The target is a HIRAN domain-containing protein from Coriobacteriia.

Target sequence: MECRTRYIADFDIAGMRYWDGATVLSALKVGEGLSLVAESDNAADPDAVAIYRDGVKLGYVPRSENGIVSQLLHFGHRDVLECRILKVDPAADTWKQVRVGLYVTDKTAGK

Starting nanobody binder, numbered sequentially along the chain: DVQLVESGGGLVQPGGSLRLSCAASESIDDILLIAWYRQGPGEQRELVAVISSLGYTNYADSVKGRFTISRDNAKNMVYLLMSNLRPEDTAVYYCNRALREPWGQGTQVTVSS

Predicted complex (target, then binder):
């Protein structure tokens, strides 16, 4: 069975200055995979989706982009979502330092 | 589905240059990450270079300053320009969508000592 991949969106990680992202910025690399975690109990935004690296919260999927991702996670489709780093720029303003891409992929091979 | 086919390998002398090509069967506009890997005899496959859809790159320390990855979305091609080649660069080189199965057949690069 062939692996299929479809682009969803790309964006800068939101809120990095408020979380532990600054502590790991120098270790982030283009191409690295990150974890998406729905925060359905987030009072400010029930569609909030946090972005993690090895248990370290980096920030969030921007509100303008989180709708489809939140829905996919809500229905348990975590395994078909990939979040990968497209840009790391430590010299940029904090809201522009890390850009990621999201896509859905066929996790195939009977799973 | 997008297939990536490697070509351009060959025999080259130390200090020489070689350009590898990665031809995609479909548009690469939506492929966020494309990377070159290599595997020497009896070794594990290792990342050589990666390029994002935004043109940002990352290189293995062993090839920084000598290798350049680039992409040409209009031609559905990704390239690896290898300069100042060393015997240690001898390997089968693979183009892939960042660790995704299946791997292609690769293209052999041999740097004669």
């Amino acid at each position: 069975m062939e692996c299929r991949t479809r682009y969803i969106a790309d964006f800068d990680i939101a809120g990095m200055r408020y979380w532990d992202g600054a502590t790991v910025l120098s270790a982030l690399k283009v191409g690295e995979g990150l974890s998406l975690v729905a925060e359905s109990d987030n009072a400010a935004d029930p569609d909030a989706v946090a972005i993690y690296r090895d248990g370290v919260k980096l920030g969030y999927v921007p509100r303008s982009e989180n709708g489809i991702v939140s829905q996919l996670l809500h229905f348990g489709h975590r395994d078909v979502l990939e979040c990968r780093i497209l840009k790391v720029d430590p010299a940029a303003d904090t809201w522009k330092q890390v850009r990621v891409g999201l896509y859905v992929t066929d996790k195939t091979a009977g799973k | 589905d997008v297939q990536l086919v490697e070509s351009g390998g060959g025999l080259v002398q130390p200090g020489g240059s070689l350009r590898l090509s990665c031809a995609a069967s479909e548009s690469i506009d939506d492929i966020l990450l494309i990377a070159w890997y290599r595997q020497g005899p009896g070794e594990q496959r290792e990342l050589v270079a990666v390029i994002s859809s935004l043109g940002y790159t990352n290189y293995a320390d062993s090839v920084k300053g000598r290798f350049t990855i680039s992409r040409d979305n209009a031609k559905n091609m990704v390239y690896l320009l290898m300069s100042n080649l060393r015997p240690e660069d001898t390997a089968v080189y693979y183009c892939n969508r960042a660790l995704r199965e299946p791997w292609g057949q690769g293209t052999q690069v041999t740097v004669s000592s």

All structures and outcomes here come from computational predictions of the binding interface, not from measurements.

Q: Binder Glu101, in CDR3, only grazes target Cys3. Is the glutamate 101 to tyrosine mutant predicted to bind worse?

A: No, better, and it becomes the parent. Tyr101 rests against target Thr5, binder Ala98 gains a backbone hydrogen bond to target Arg84, and binder Leu99 settles against target Glu82 and Arg84. The ring probably helps seat the whole loop.

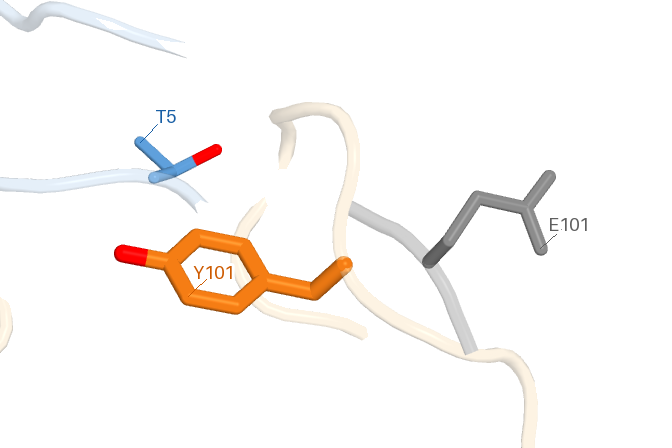
Glutamate 101 to tyrosine near target Thr5, with the old binder overlaid on the new pose; old side chains are gray, new ones orange and target residues blue. Throughout, dashed lines are the polar contacts of just the one model drawn; the text goes by what most predictions agree on, which may be fewer bonds.

Q: Binder Leu32, in CDR1, lies against target Tyr7, Leu86 and Tyr103. After changing leucine 32 to valine, does predicted binding go down?

A: Yes, it goes down. Val32 keeps target Leu86 and Tyr103 but loses Tyr7, and binder Leu54 leaves target Lys87. Valine seems too short to span this hydrophobic patch.

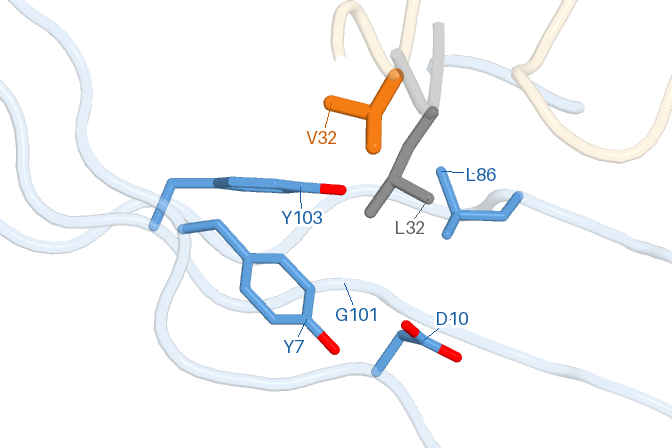
Leucine 32 to valine, with target Tyr7, Leu86 and Tyr103.

Q: Binder Asn58, in CDR2, touches target Lys29 and Val30. Does asparagine 58 to tryptophan make the modelled binder less effective?

A: Yes, far less. No reliable pose emerges, so there are no new contacts to read. This spot beside a target loop may need a small polar side chain.

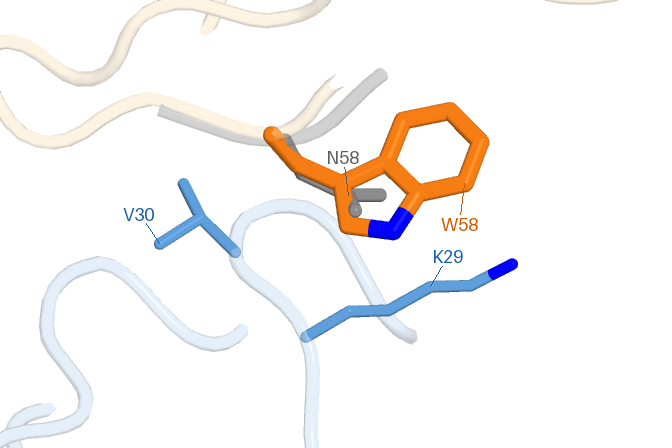
Asparagine 58 to tryptophan, with target Lys29 and Val30.

Q: Binder Tyr56, in CDR2, leans on target Lys87. Does tyrosine 56 to tryptophan push predicted affinity up or down?

A: Down. Trp56 reaches target Val88 and Asp89 as well as Lys87, but binder Ala98 loses its backbone hydrogen bond to target Arg84. The larger ring may shift the binder at the expense of CDR3.

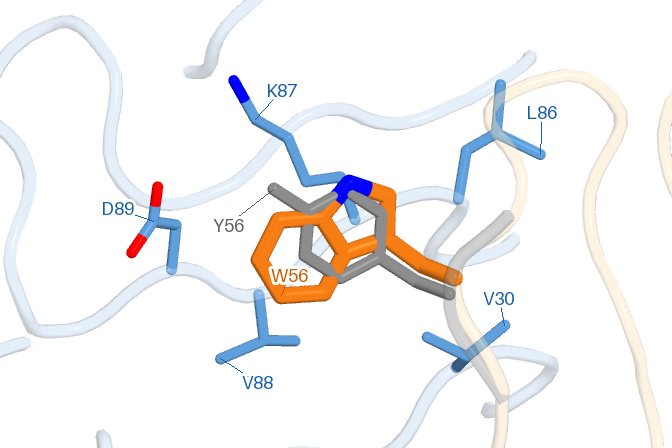
Tyrosine 56 to tryptophan, with target Lys87, Val88 and Asp89.

Q: Binder Val50, in CDR2, sits against target Val30. Is valine 50 to phenylalanine expected to harm binding?

A: Yes, severely, and the complex cannot be modelled with confidence. Both side chains are hydrophobic, so the likely trouble is too little room for a ring.

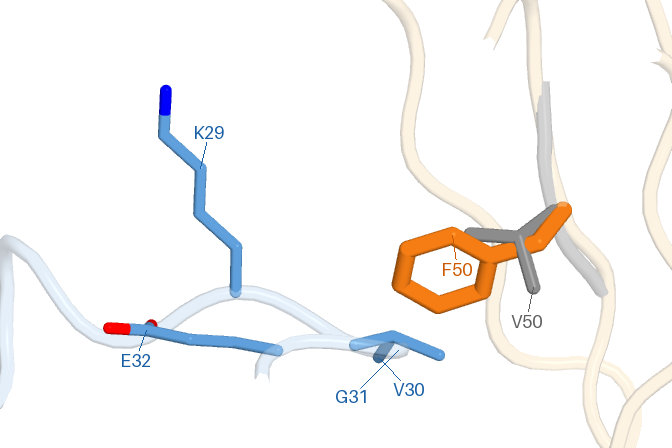
Valine 50 to phenylalanine, overlaid on the parent's pose near target Lys29, Val30 and Gly31.

Q: Binder Leu32 bridges target Tyr7, Leu86 and Tyr103. Is leucine 32 to isoleucine a predicted improvement over the parent?

A: No, it is a step backward. Like valine, Ile32 holds target Leu86 and Tyr103 but misses Tyr7, and binder Tyr101 also comes off target Thr5. Both replacements branch next to the backbone, which suggests that leucine's shape matters, not just its size.

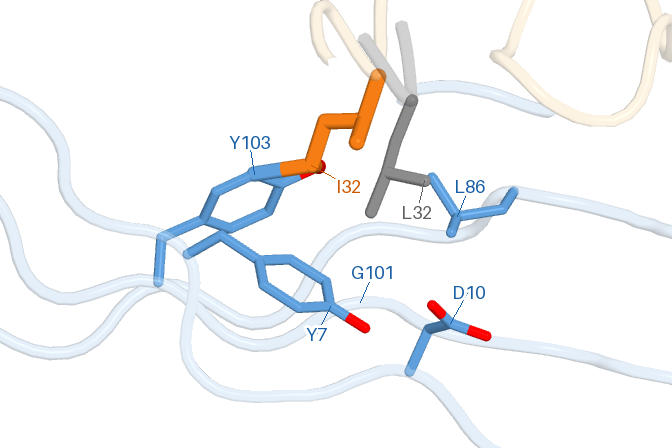
Leucine 32 to isoleucine, with target Tyr7, Leu86 and Tyr103.

Q: In the parent, binder Arg100 in CDR3 touches target Cys3, forms a salt bridge with Glu82 and hydrogen-bonds to the Asp106 backbone. Is the arginine 100 to tyrosine mutant expected to bind worse?

A: No, better, and it is the new parent, keeping Tyr101. Tyr100 only brushes target Thr5, but binder Leu99 gains a backbone hydrogen bond to that residue. Tyrosine's own contacts do not explain the gain, which may come from how the loop settles.

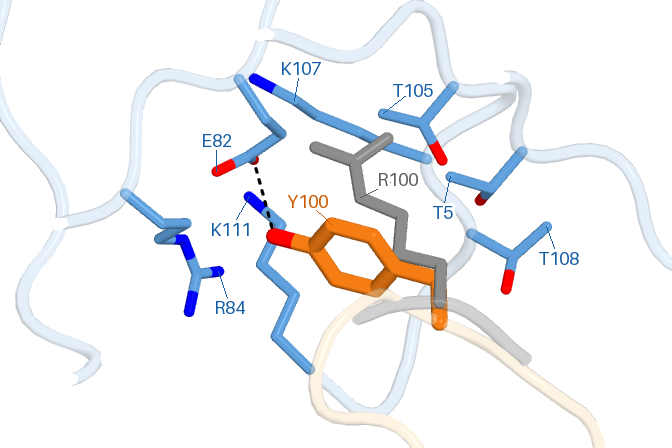
Arginine 100 to tyrosine, with target Thr5, Glu82 and Arg84.

Q: Besides that hydrogen bond to target Thr5, binder Leu99 lies against target Glu82, Arg84 and Tyr103. With leucine 99 to phenylalanine, does computed binding fall?

A: Yes, it falls. Phe99 keeps target Arg84 and Tyr103 but loses Glu82 and the hydrogen bond. The rigid ring probably fits less well and displaces the loop's backbone.

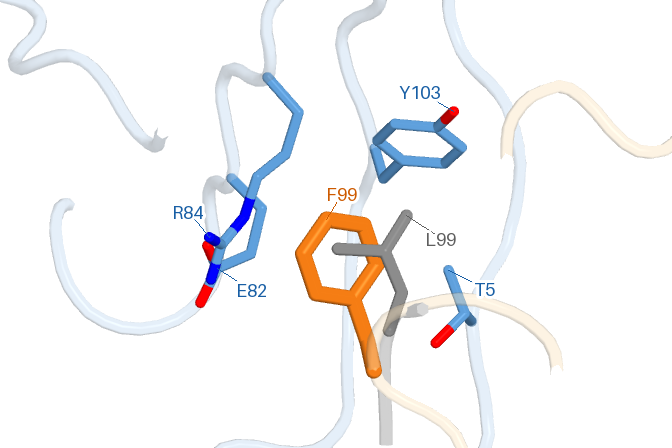
Leucine 99 to phenylalanine, with target Thr5, Glu82, Arg84 and Tyr103.

Q: Binder Ser52, in CDR2, touches target Leu86 and hydrogen-bonds to its backbone. Does serine 52 to proline render the binder less effective in the prediction?

A: Yes, much less, with no trustworthy pose. Proline has no hydroxyl to offer the target backbone and may also distort CDR2.

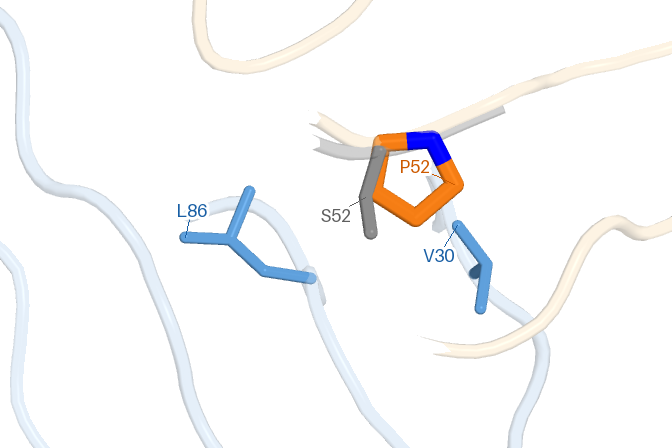
Serine 52 to proline, overlaid on the parent's pose near target Val30 and Leu86.

Q: At the same contact with target Leu86, which way does serine 52 to arginine move modelled affinity?

A: Sharply down, and again the binder finds no dependable placement. Arginine can donate hydrogen bonds, but it is probably too long to replace serine's close approach.

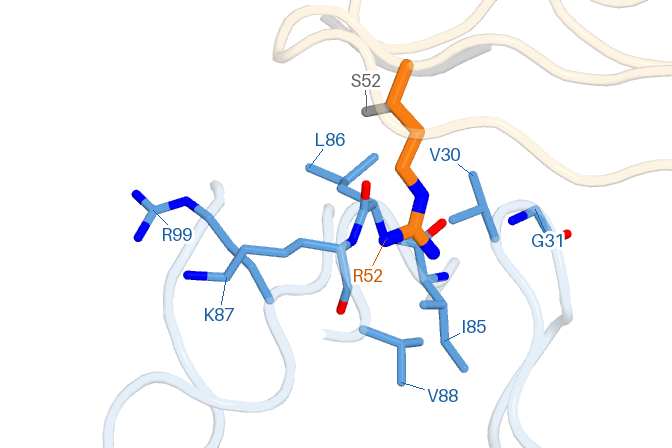
Serine 52 to arginine, overlaid on the parent's pose near target Ile85, Leu86 and Lys87.

Q: Binder Ala98, in CDR3, has no consistent target contact in the current parent. Is alanine 98 to lysine predicted to be harmful?

A: No, strongly beneficial, and it joins Tyr100 and Tyr101 in the new parent. Lys98 reaches target Gly31, and binder Leu32 gains contact with target Asp10. The long side chain may fill unused space. However, it also brings a positive charge near target Arg84, and the contacts do not fully explain so large a gain.

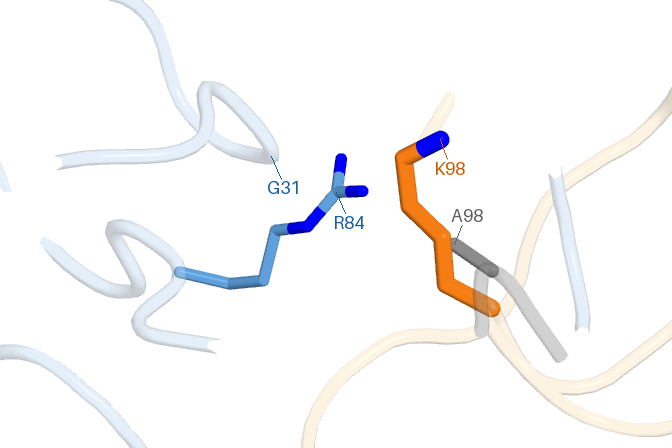
Alanine 98 to lysine, with target Gly31 and Arg84.

Q: Binder Tyr101 now nestles against target Met1, Cys3, Asp106 and Ala109, with hydrogen bonds to Asp106 and the Arg4 backbone. Does tyrosine 101 to lysine improve on the parent's predicted binding?

A: No, it is a setback. Lys101 merely skims target Cys3. A flexible charged chain apparently cannot replace the ring and its hydroxyl.

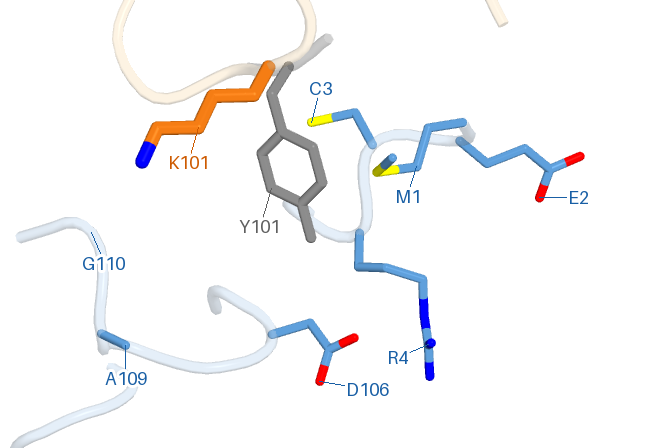
Tyrosine 101 to lysine, with target Met1, Cys3, Arg4, Asp106 and Ala109.

Q: Binder Ser52 still hydrogen-bonds to the backbone of target Leu86. Is the serine 52 to tyrosine mutant modelled to bind worse?

A: Yes, far worse, with no credible pose. Tyrosine has a hydroxyl too, but carries it at the end of a ring, probably too far out to make serine's bond.

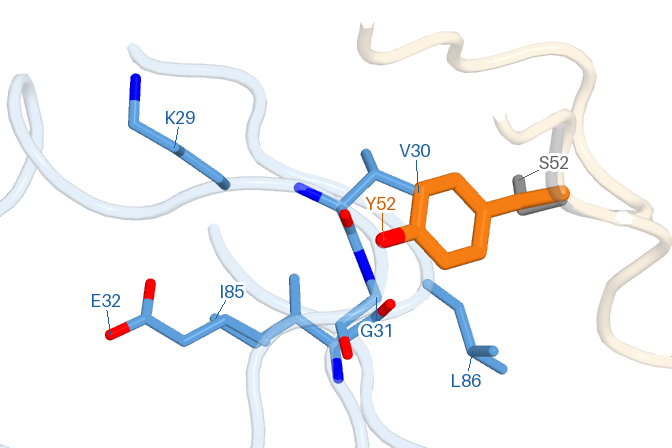
Serine 52 to tyrosine, overlaid on the parent's pose near target Val30, Gly31 and Leu86.

Q: Binder Tyr101 both packs between the target's N-terminus and its Asp106 loop and hydrogen-bonds to them. After tyrosine 101 to phenylalanine, does predicted binding drop?

A: Yes, it drops. Phe101 retains only target Ala109, and both hydrogen bonds are gone. Since only the hydroxyl is removed, that group likely holds the ring in place.

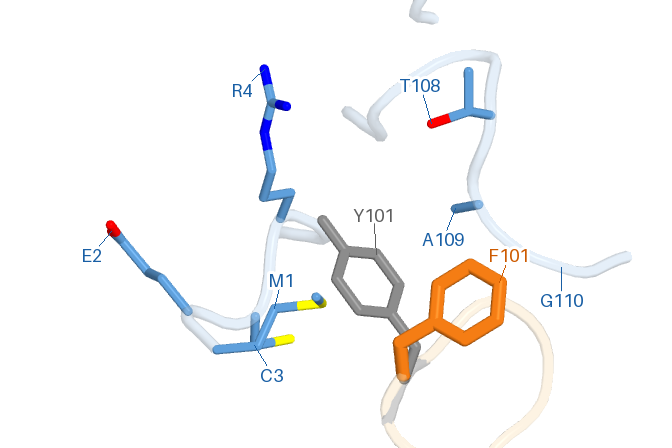
Tyrosine 101 to phenylalanine, with target Met1, Cys3, Arg4 and Ala109.

Q: Binder Ser52 sits directly against target Leu86. Does serine 52 to tryptophan leave the binder less effective, as computed?

A: Yes, drastically, and the pose is uncertain. Together with proline, arginine and tyrosine, this points to a tight site that needs a small hydrogen-bonding group.

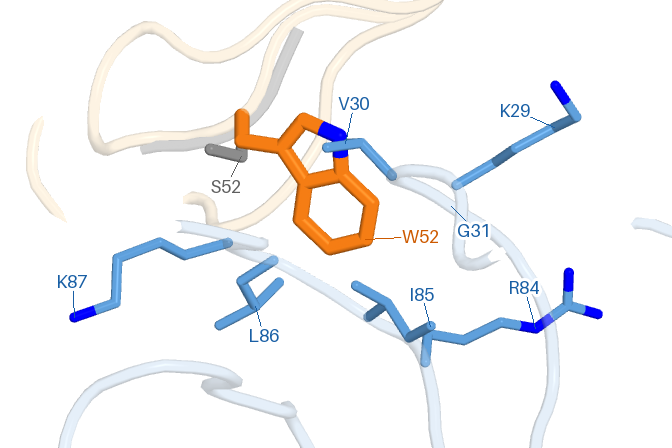
Serine 52 to tryptophan, overlaid on the parent's pose near target Arg84, Ile85 and Leu86.

Q: Binder Tyr101 links target Met1, Cys3 and Arg4 with Asp106 and Ala109. Would tyrosine 101 to glycine raise or lower predicted affinity?

A: Lower it greatly. Gly101 hardly meets target Cys3, and binder Leu32 loses target Asp10. Removing the side chain costs more than lysine or phenylalanine does, perhaps because glycine also loosens the loop.

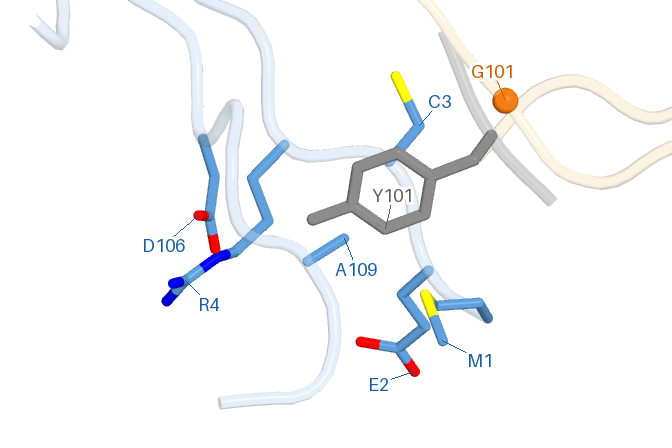
Tyrosine 101 to glycine, with target Met1, Cys3, Arg4, Asp106 and Ala109.

Q: Binder Leu99 covers target Glu82, Arg84 and Tyr103, and its backbone bonds to Thr5. Is leucine 99 to glycine likely to hurt modelled binding?

A: Yes, badly. Gly99 makes only glancing contact with target Cys3, Glu82 and Thr105, and the interface rearranges. Binder Leu32 trades target Asp10 for Gly101, and binder Tyr100 leaves target Thr5 and hydrogen-bonds to the Cys3 backbone. Binder Lys98 meets target Arg84, while binder Leu54 loses target Lys87. Leucine seems to fill a space that glycine leaves empty and phenylalanine fits poorly.

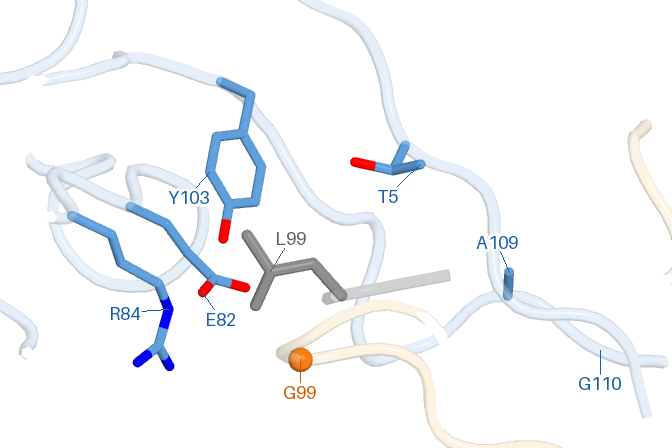
Leucine 99 to glycine, with target Thr5, Glu82, Arg84 and Tyr103.

Q: Binder Thr57, in CDR2, scarcely contacts target Val30. Is threonine 57 to proline a predicted step up from the parent?

A: No, it is a large step back. Pro57 makes the same faint contact, but binder Lys98 loses target Gly31, and binder Tyr100 loses target Cys3 and Thr5. Proline may strain the CDR2 backbone and tilt the binder, disturbing distant contacts.

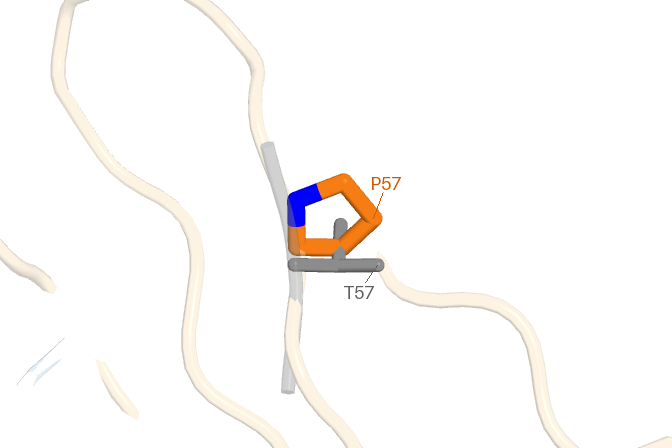
Threonine 57 to proline, with no target residue near enough to draw.

Q: Binder Asn58 rests on target Lys29 and Val30. Is the asparagine 58 to valine mutant predicted to bind worse?

A: Yes, much worse, with no convincing pose. Valine is small, so bulk alone cannot explain both this and the tryptophan result. Asparagine's polarity or shape probably matters, though its contacts do not show how.

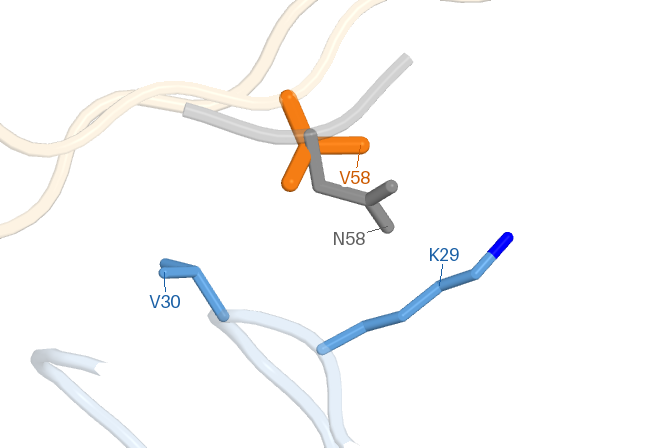
Asparagine 58 to valine, with target Lys29 and Val30.

The best design carries three CDR3 substitutions: glutamate 101 to tyrosine, arginine 100 to tyrosine and alanine 98 to lysine. It has a confidently modelled interface and is predicted to bind far better than the start.

Final sequence: DVQLVESGGGLVQPGGSLRLSCAASESIDDILLIAWYRQGPGEQRELVAVISSLGYTNYADSVKGRFTISRDNAKNMVYLLMSNLRPEDTAVYYCNRKLYYPWGQGTQVTVSS

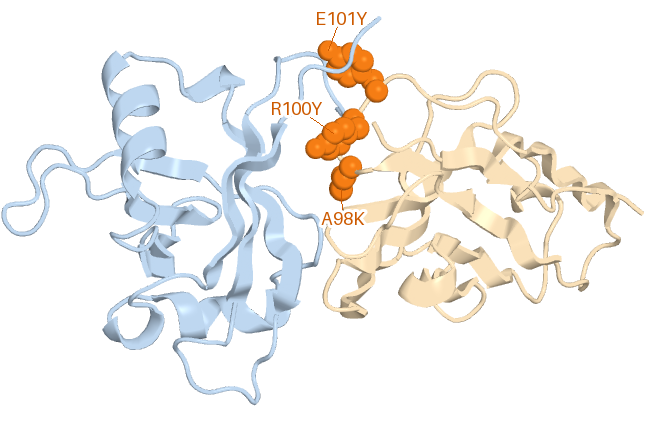
The final complex, with the target pale blue, the binder pale orange and the side chains that differ from the start as orange spheres.

Against this target, the predictions favor a CDR3 that lies closely along the N-terminus and neighboring strands. Binder position 101 calls for tyrosine, with both ring and hydroxyl, to link target Cys3 and Arg4 to Asp106. Tyrosine at 100, which ends up against target Cys3 and Thr5, is preferred to arginine despite the lost salt bridge. Leucine at 99 covers target Glu82, Arg84 and Tyr103, and lysine at 98 reaches target Gly31.

In CDR1, the predictions favor leucine at 32 across target Tyr7, Leu86 and Tyr103, beside an untested Leu33 that also touches target Leu86. In CDR2, they favor the original residues: compact Val50 on target Val30, small Ser52 bonded to the target Leu86 backbone, Tyr56 on target Lys87, and polar Asn58 by target Lys29. They argue against extra bulk in CDR2, proline at 52 or 57, valine at 58, valine or isoleucine at 32, phenylalanine or glycine at 99, and giving up the tyrosine at 101.